Interviewer: The target is a bacterial DUF3795 domain-containing protein: MDTKSTITPKLIAPCGMNCGLCFHHLKDKDKCPGCLSGRMVNKRCLNCAIKLCKERKGDYCFDCDKFPCDRINHIDTRYKKRYGMSMLENLEIIKNKGMDYFLKQQKQKYVTSEGTYCVHDKKRY

The starting design is a 64-residue minibinder: GPMTFDEFVAFIQNFVNNGMGQHMDFDDRVEEQAERNPGLWERVKRELRERISESDFHSIEQIA

Predicted starting complex, target first:
Amino acid sequence: MDTKSTITPKLIAPCGMNCGLCFHHLKDKDKCPGCLSGRMVNKRCLNCAIKLCKERKGDYCFDCDKFPCDRINHIDTRYKKRYGMSMLENLEIIKNKGMDYFLKQQKQKYVTSEGTYCVHDKKRY
Amino acid sequence: GPMTFDEFVAFIQNFVNNGMGQHMDFDDRVEEQAERNPGLWERVKRELRERISESDFHSIEQIA
Repeated sequence: MDTKSTITPKLIAPCGMNCGLCFHHLKDKDKCPGCLSGRMVNKRCLNCAIKLCKERKGDYCFDCDKFPCDRINHIDTRYKKRYGMSMLENLEIIKNKGMDYFLKQQKQKYVTSEGTYCVHDKKRY
Repeated sequence: GPMTFDEFVAFIQNFVNNGMGQHMDFDDRVEEQAERNPGLWERVKRELRERISESDFHSIEQIA
């Protein structure tokens, strides 16, 4: 049954990462529910300085007076280079066009009948 | 400067043992070493696969 979205708002991290494309979410067991969920399965994300940041006035980094800060610029540069995903671009789309528009775009780009593209290993699950 | 194999393995093992906190600077250092010497990075990944949990390894593998 394919009437449910595999990429939901809870899978979009404060930093702009689409966790619906993350290996830890897409793997067979103990799937990561995203940074905005209360349960994390990935120790790296539990201790992420962006997730734990107290400067944000909302759920996303664009809700911060200091946006874009050094932390977000750093991860944006690294993810763009390694995975072709810009955190800043994702956040700008969400801010300017809304979450529903962003999720539709992401599903159209990354989800096919063969599965969801994983940015980390470039396989589909 | 460049890390040896033993230094690179120890560097990552210590990060894992300390709970992977404050990983931005750690990621930069790993990426720098991996770009400088991709062959070393491949050796280090093979060694770490045997030393740390599968979940931790996939988190480290994704850095570079």

What does the site look like?

Designer: The target presents basic residues, including Lys27, Lys43, Arg44, Arg78 and Arg82, alongside Phe23, His24, Cys48, His74, Ile75, His120 and Asp121. Every structure and outcome here is computed, and none is confirmed by experiment.

Interviewer: What happens with Asp27→Leu, in the binder's second helix?

Designer: The starting design has no reliable placement on the target, so Asp27 has no assignable partners. The variant ranks lower and remains unplaced, leaving no contacts to explain why.

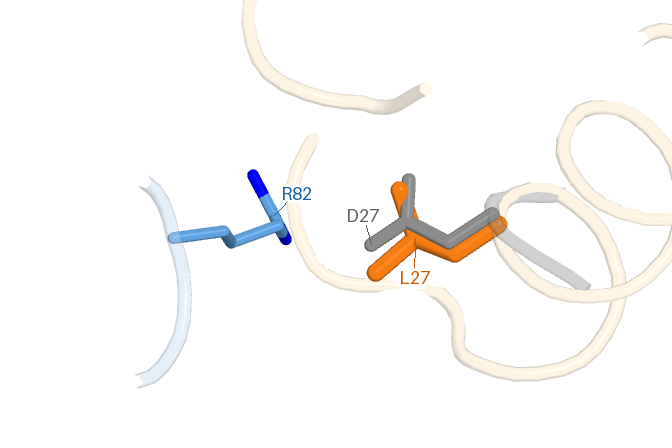
Asp27→Leu near target Arg82, with the old binder overlaid on the new pose, the old side chain gray, the new orange and target residues blue. Throughout, dashed lines are the polar contacts of just the one model drawn; only those that persist from model to model count as bonds in the text.

Interviewer: And Glu35→His/Ser55→Tyr/Ala64→Gln?

Designer: These sit in helix 2, helix 4 and the tail, with unknown partners. The predicted effect is negative, and the pose stays uncertain.

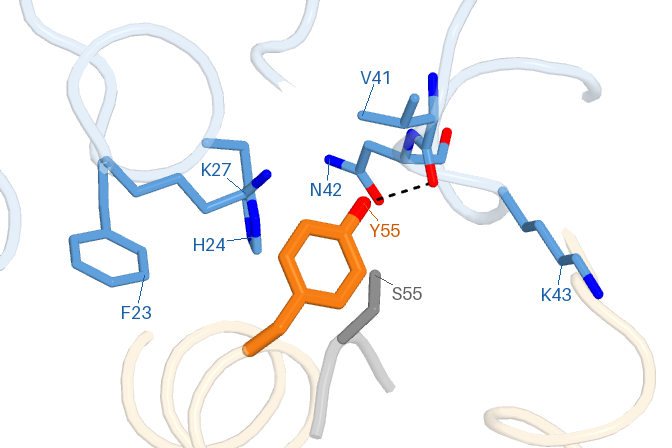
Ser55→Tyr with target Phe23, His24 and Lys27.

Interviewer: What about Ser59→Tyr/Gln62→Ala/Ala64→Leu?

Designer: This changes helix 4 and the tail, again without known contacts. It comes out behind in the prediction, with no clear docking.

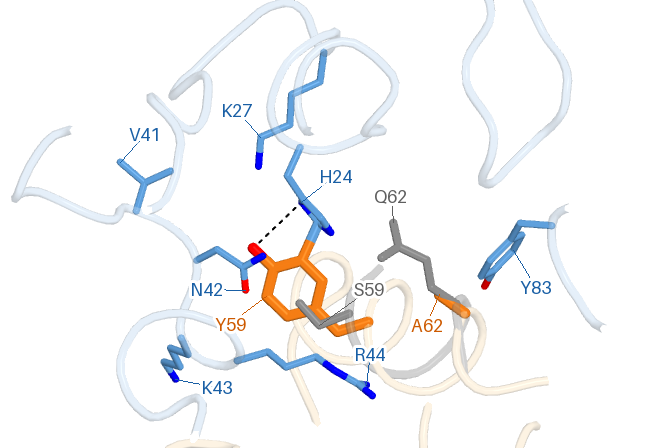
Ser59→Tyr/Gln62→Ala with target His24, Asn42, Arg44 and Tyr83.

Interviewer: His23→Trp/Asp56→Tyr/His58→Arg?

Designer: One loop residue and two in helix 4 become bulkier. The calculation disfavors the set, and its geometry is too uncertain to interpret.

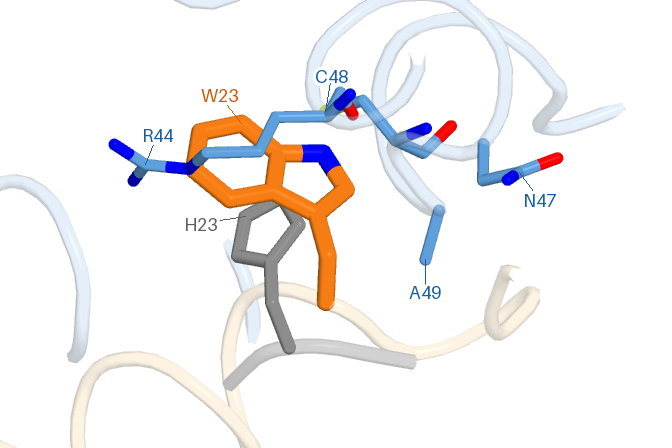
His23→Trp with target Arg44, Asn47 and Cys48.

Interviewer: What does Asn18→Arg do?

Designer: It adds a positive charge to helix 1. The ranking is essentially unchanged, and the binder is still unplaced.

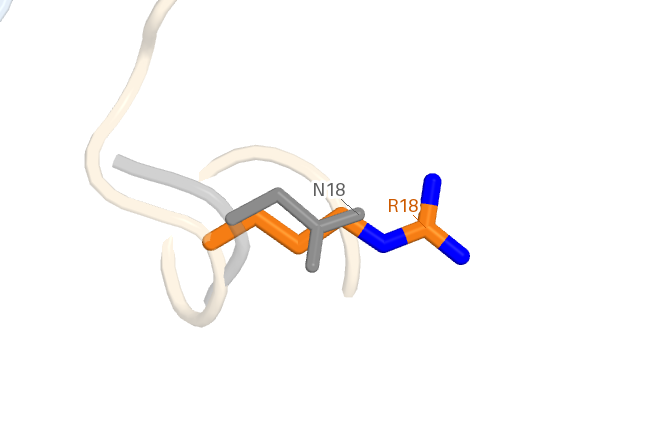
Asn18→Arg, with no target residue close enough to draw.

Interviewer: And Ser55→Asp?

Designer: That adds a negative charge to helix 4. It ranks about level with the start and does not settle the pose.

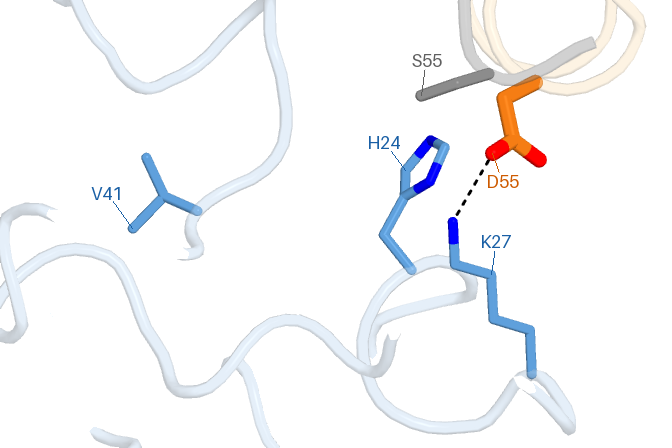
Ser55→Asp with target His24, Lys27 and Val41.

Interviewer: How about Asp27→Val/Asp28→Thr/Asp56→Asn?

Designer: Three acids leave helices 2 and 4, and the variant is inferior by the score. Losing negative charge may suit a basic site poorly, but no dependable pose supports that. The start remains the incumbent.

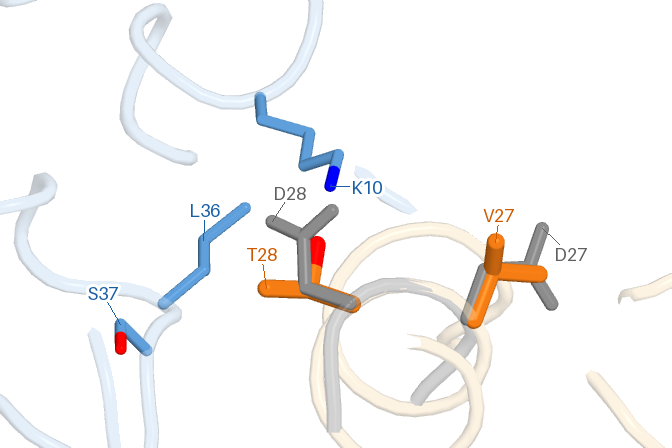
Asp27→Val/Asp28→Thr with target Lys10, Leu36 and Ser37, the old binder overlaid on the new pose.

Interviewer: What about Ser55→Asp/Ser59→Trp/Gln62→His?

Designer: All three lie along helix 4, with no defined partners beforehand. This variant comes out far ahead in the prediction and becomes the incumbent, now with a clear pose.

Binder Asp55 lies against target His24 and forms a salt bridge with Lys27. Trp59 nestles among target Cys22, His24, Asn42, Arg44 and His120, hydrogen bonding to His24 and Asn42. His62 rests on target Asp121, hydrogen bonds to the His120 backbone, and bonds to Tyr83 through its own backbone.

Tryptophan's broad ring plausibly anchors the helix, but the credit cannot be divided. Asp55 alone makes no clear difference, and neither Trp59 nor His62 is isolated.

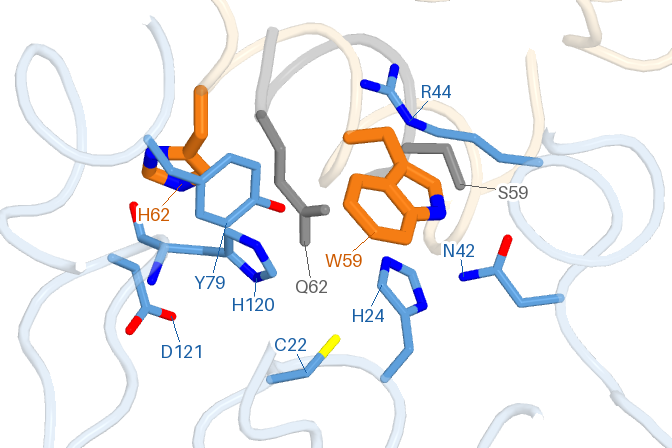
Ser59→Trp/Gln62→His with target His24, Asn42, Arg44, His120 and Asp121.

Interviewer: With those three carried forward, what does Met24→Asn do?

Designer: Met24, in helix 2, lies against target Ile50, Arg71 and His74. The variant ranks lower. Asn24 only grazes Arg71 and His74, and binder His62 loses its bond to target His120. A short polar side chain probably cannot cover the surface that methionine does.

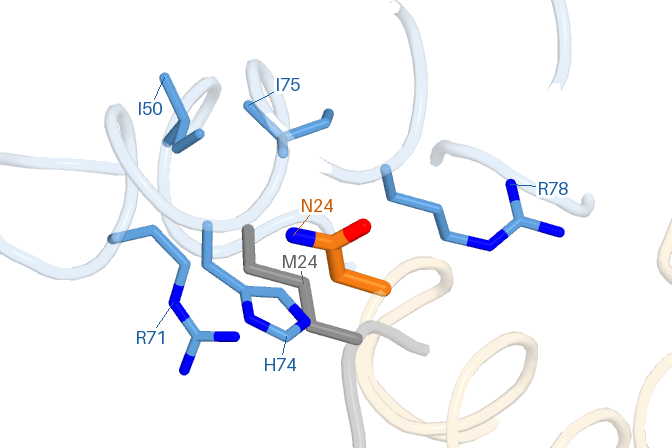
Met24→Asn with target Ile50, Arg71 and His74.

Interviewer: And Asp56→Arg?

Designer: Asp56, in helix 4, forms a salt bridge with target Lys43. The predicted effect is strongly negative, and the binder no longer docks reliably. Reversing the charge likely turns attraction to that lysine into repulsion.

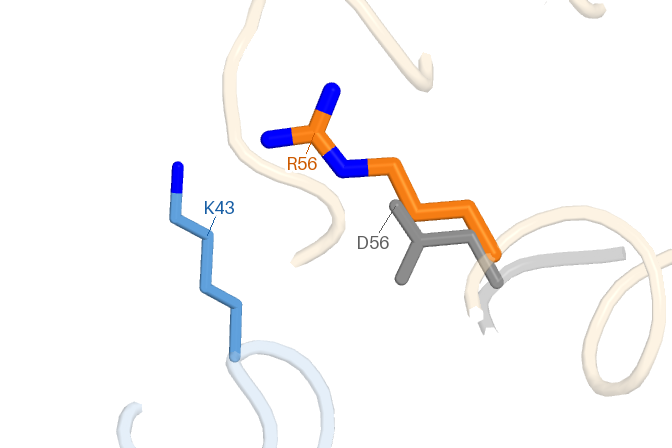
Asp56→Arg with target Lys43.

Interviewer: What happens with Asp25→Gln/Asp27→Tyr/Trp59→Glu?

Designer: Binder Asp25 brushes target His74, Asp27 pairs with Arg44 and Arg78, and Trp59 occupies the patch around His24. The variant is disfavored by the calculation.

The pose shifts, and Gln25 has no stable partner. Tyr27 hydrogen bonds to target Arg44 and leans on His74 and Arg78, while Glu59 hydrogen bonds to His24 and forms a salt bridge with Arg44. These contacts may not repay the loss of the tryptophan ring and Asp27's charge, though the mutations cannot be separated.

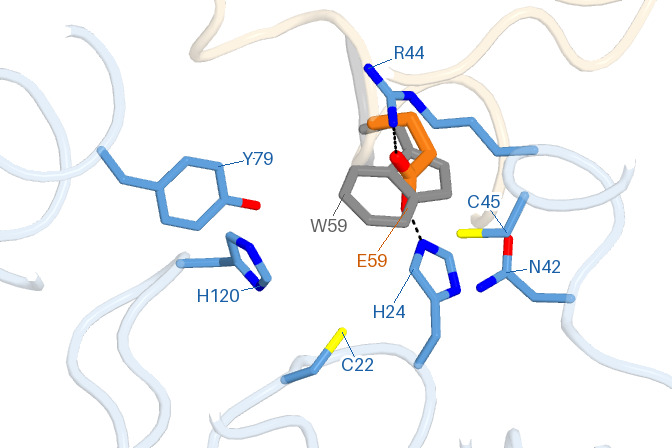
Trp59→Glu with target His24, Asn42, Arg44 and His120.

Interviewer: And Gln22→Met?

Designer: Gln22, in the loop before helix 2, just reaches target Asn47. The variant ranks far higher and becomes the incumbent.

Met22 settles against target Arg44 and Cys48. The backbone of binder Gly21 gains a hydrogen bond to Arg44, while binder His23 loses contact with that arginine. Met24 trades target Ile50 and Arg71 for Ile75 and Arg78. A flexible nonpolar chain probably suits the cysteine and the arginine's hydrocarbon stem, and may help seat the neighboring residues.

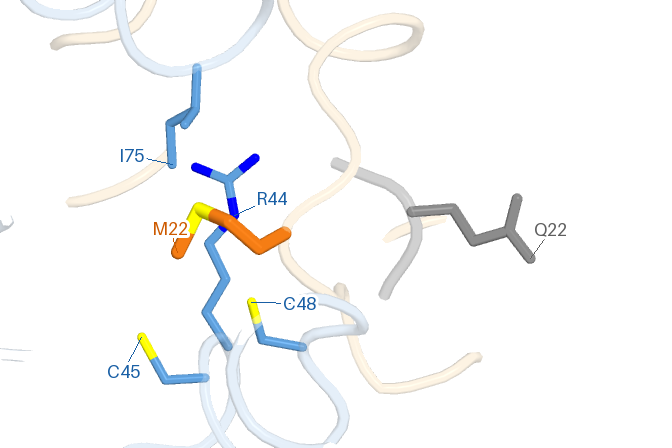
Gln22→Met with target Arg44, Cys45, Cys48 and Ile75, the old binder overlaid on the new pose.

Interviewer: Keeping Met22, what about Gly21→Trp/His58→Tyr/Trp59→Arg?

Designer: Gly21 makes that backbone bond, His58 touches target Phe23 and hydrogen bonds to Asp121, and Trp59 still sits by His24 and Arg44. The variant falls far behind in the prediction and loses its defined pose. Crowding in the loop, a disrupted bond to Asp121 or positive charge beside Arg44 could each contribute.

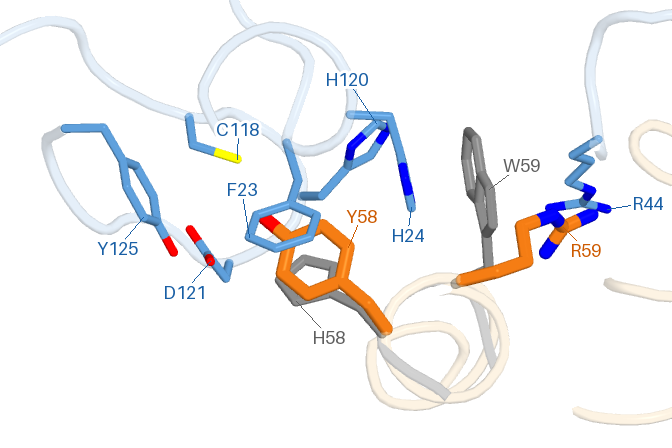
His58→Tyr/Trp59→Arg with target Phe23, His24, Arg44 and Asp121, the variant overlaid on the earlier pose.

Interviewer: What does Ile63→Arg do?

Designer: Ile63, in the tail, hydrogen bonds through its backbone to target Arg78 and Arg82. The calculation strongly disfavors the mutation.

Arg63 keeps the Arg78 bond and gains one to Tyr83, but loses Arg82. Farther away, the binder's loop rearranges its contacts: Met20 leaves target Lys43 and Arg44, and Gly21 bonds to Ala49 instead of Arg44. An added positive charge near target arginines may disturb the wider fit.

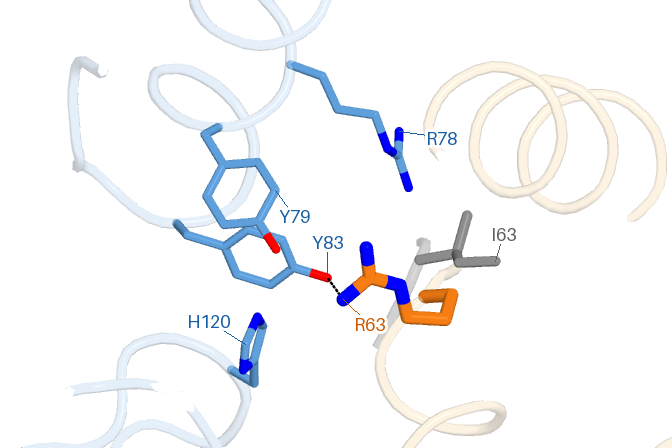
Ile63→Arg with target Arg78, Tyr79 and Tyr83.

Interviewer: How about Phe15→Val/Asp27→Leu/Asp55→Gln?

Designer: Phe15, in helix 1, skims target Arg44, while Asp27 and Asp55 form salt bridges with target Arg44 and Lys27, respectively. The variant is far inferior by the score, and its placement becomes uncertain. Removing both charge pairs is a plausible cause, though the phenylalanine may also matter.

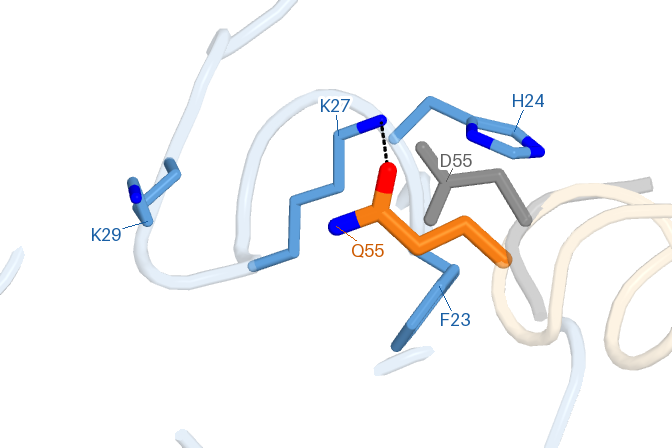
Asp55→Gln with target Phe23, His24, Lys27 and Lys29.

Interviewer: And Met24→Ser?

Designer: Met24 now covers target His74, Ile75 and Arg78. The variant ranks far lower. Ser24 retains only a faint contact with His74, while binder His23 picks up target Ala49. As with asparagine, the likely problem is too little reach and nonpolar surface.

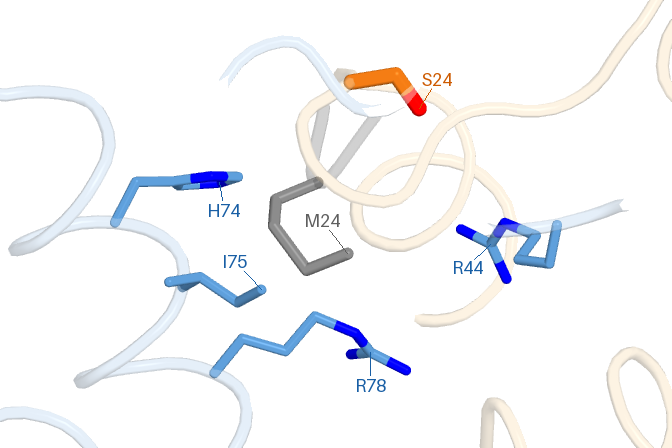
Met24→Ser with target His74, Ile75 and Arg78.

Interviewer: Which design ranks highest overall?

Designer: The one carrying Gln22→Met/Ser55→Asp/Ser59→Trp/Gln62→His, which stands far above the start and has a confidently predicted interface: GPMTFDEFVAFIQNFVNNGMGMHMDFDDRVEEQAERNPGLWERVKRELRERISEDDFHWIEHIA

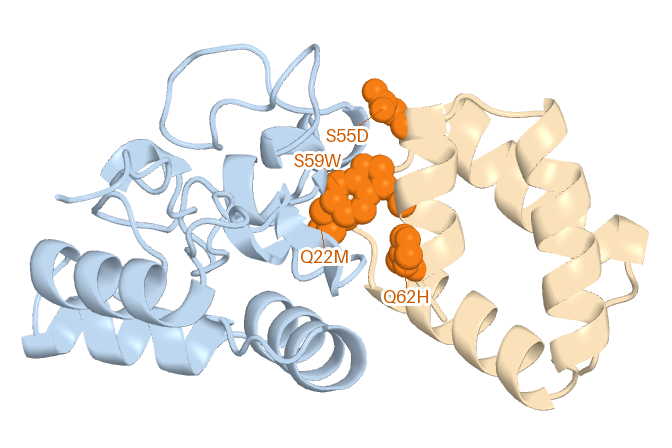
The final complex, with the target pale blue, the binder pale orange and side chains that differ from the start as orange spheres.

Interviewer: So what does this target want from a binder?

Designer: The predictions favor nonpolar packing supported by acids that meet the target's basic residues. Binder positions 22 and 24 favor long nonpolar side chains, with one methionine against target Arg44 and Cys48 and another against His74, Ile75 and Arg78. Single mutations support both.

On helix 4, they favor Asp55, Trp59 and His62 as a set: an acid for target Lys27, a large aromatic by His24 and Arg44, and a hydrogen-bonding ring by His120. Binder Asp56 pairs with target Lys43, and His58 bonds to Asp121. On helix 2, Asp27, Asp28 and Glu31 together engage target Arg44, Arg78, Lys81 and Arg82, although Glu31 is never varied. The backbones of binder Gly21 and the tail add hydrogen bonds to target arginines.

The predictions argue against short polar residues at 24, arginine at 56 or 63, and combinations that remove Trp59 or the salt-bridging acids.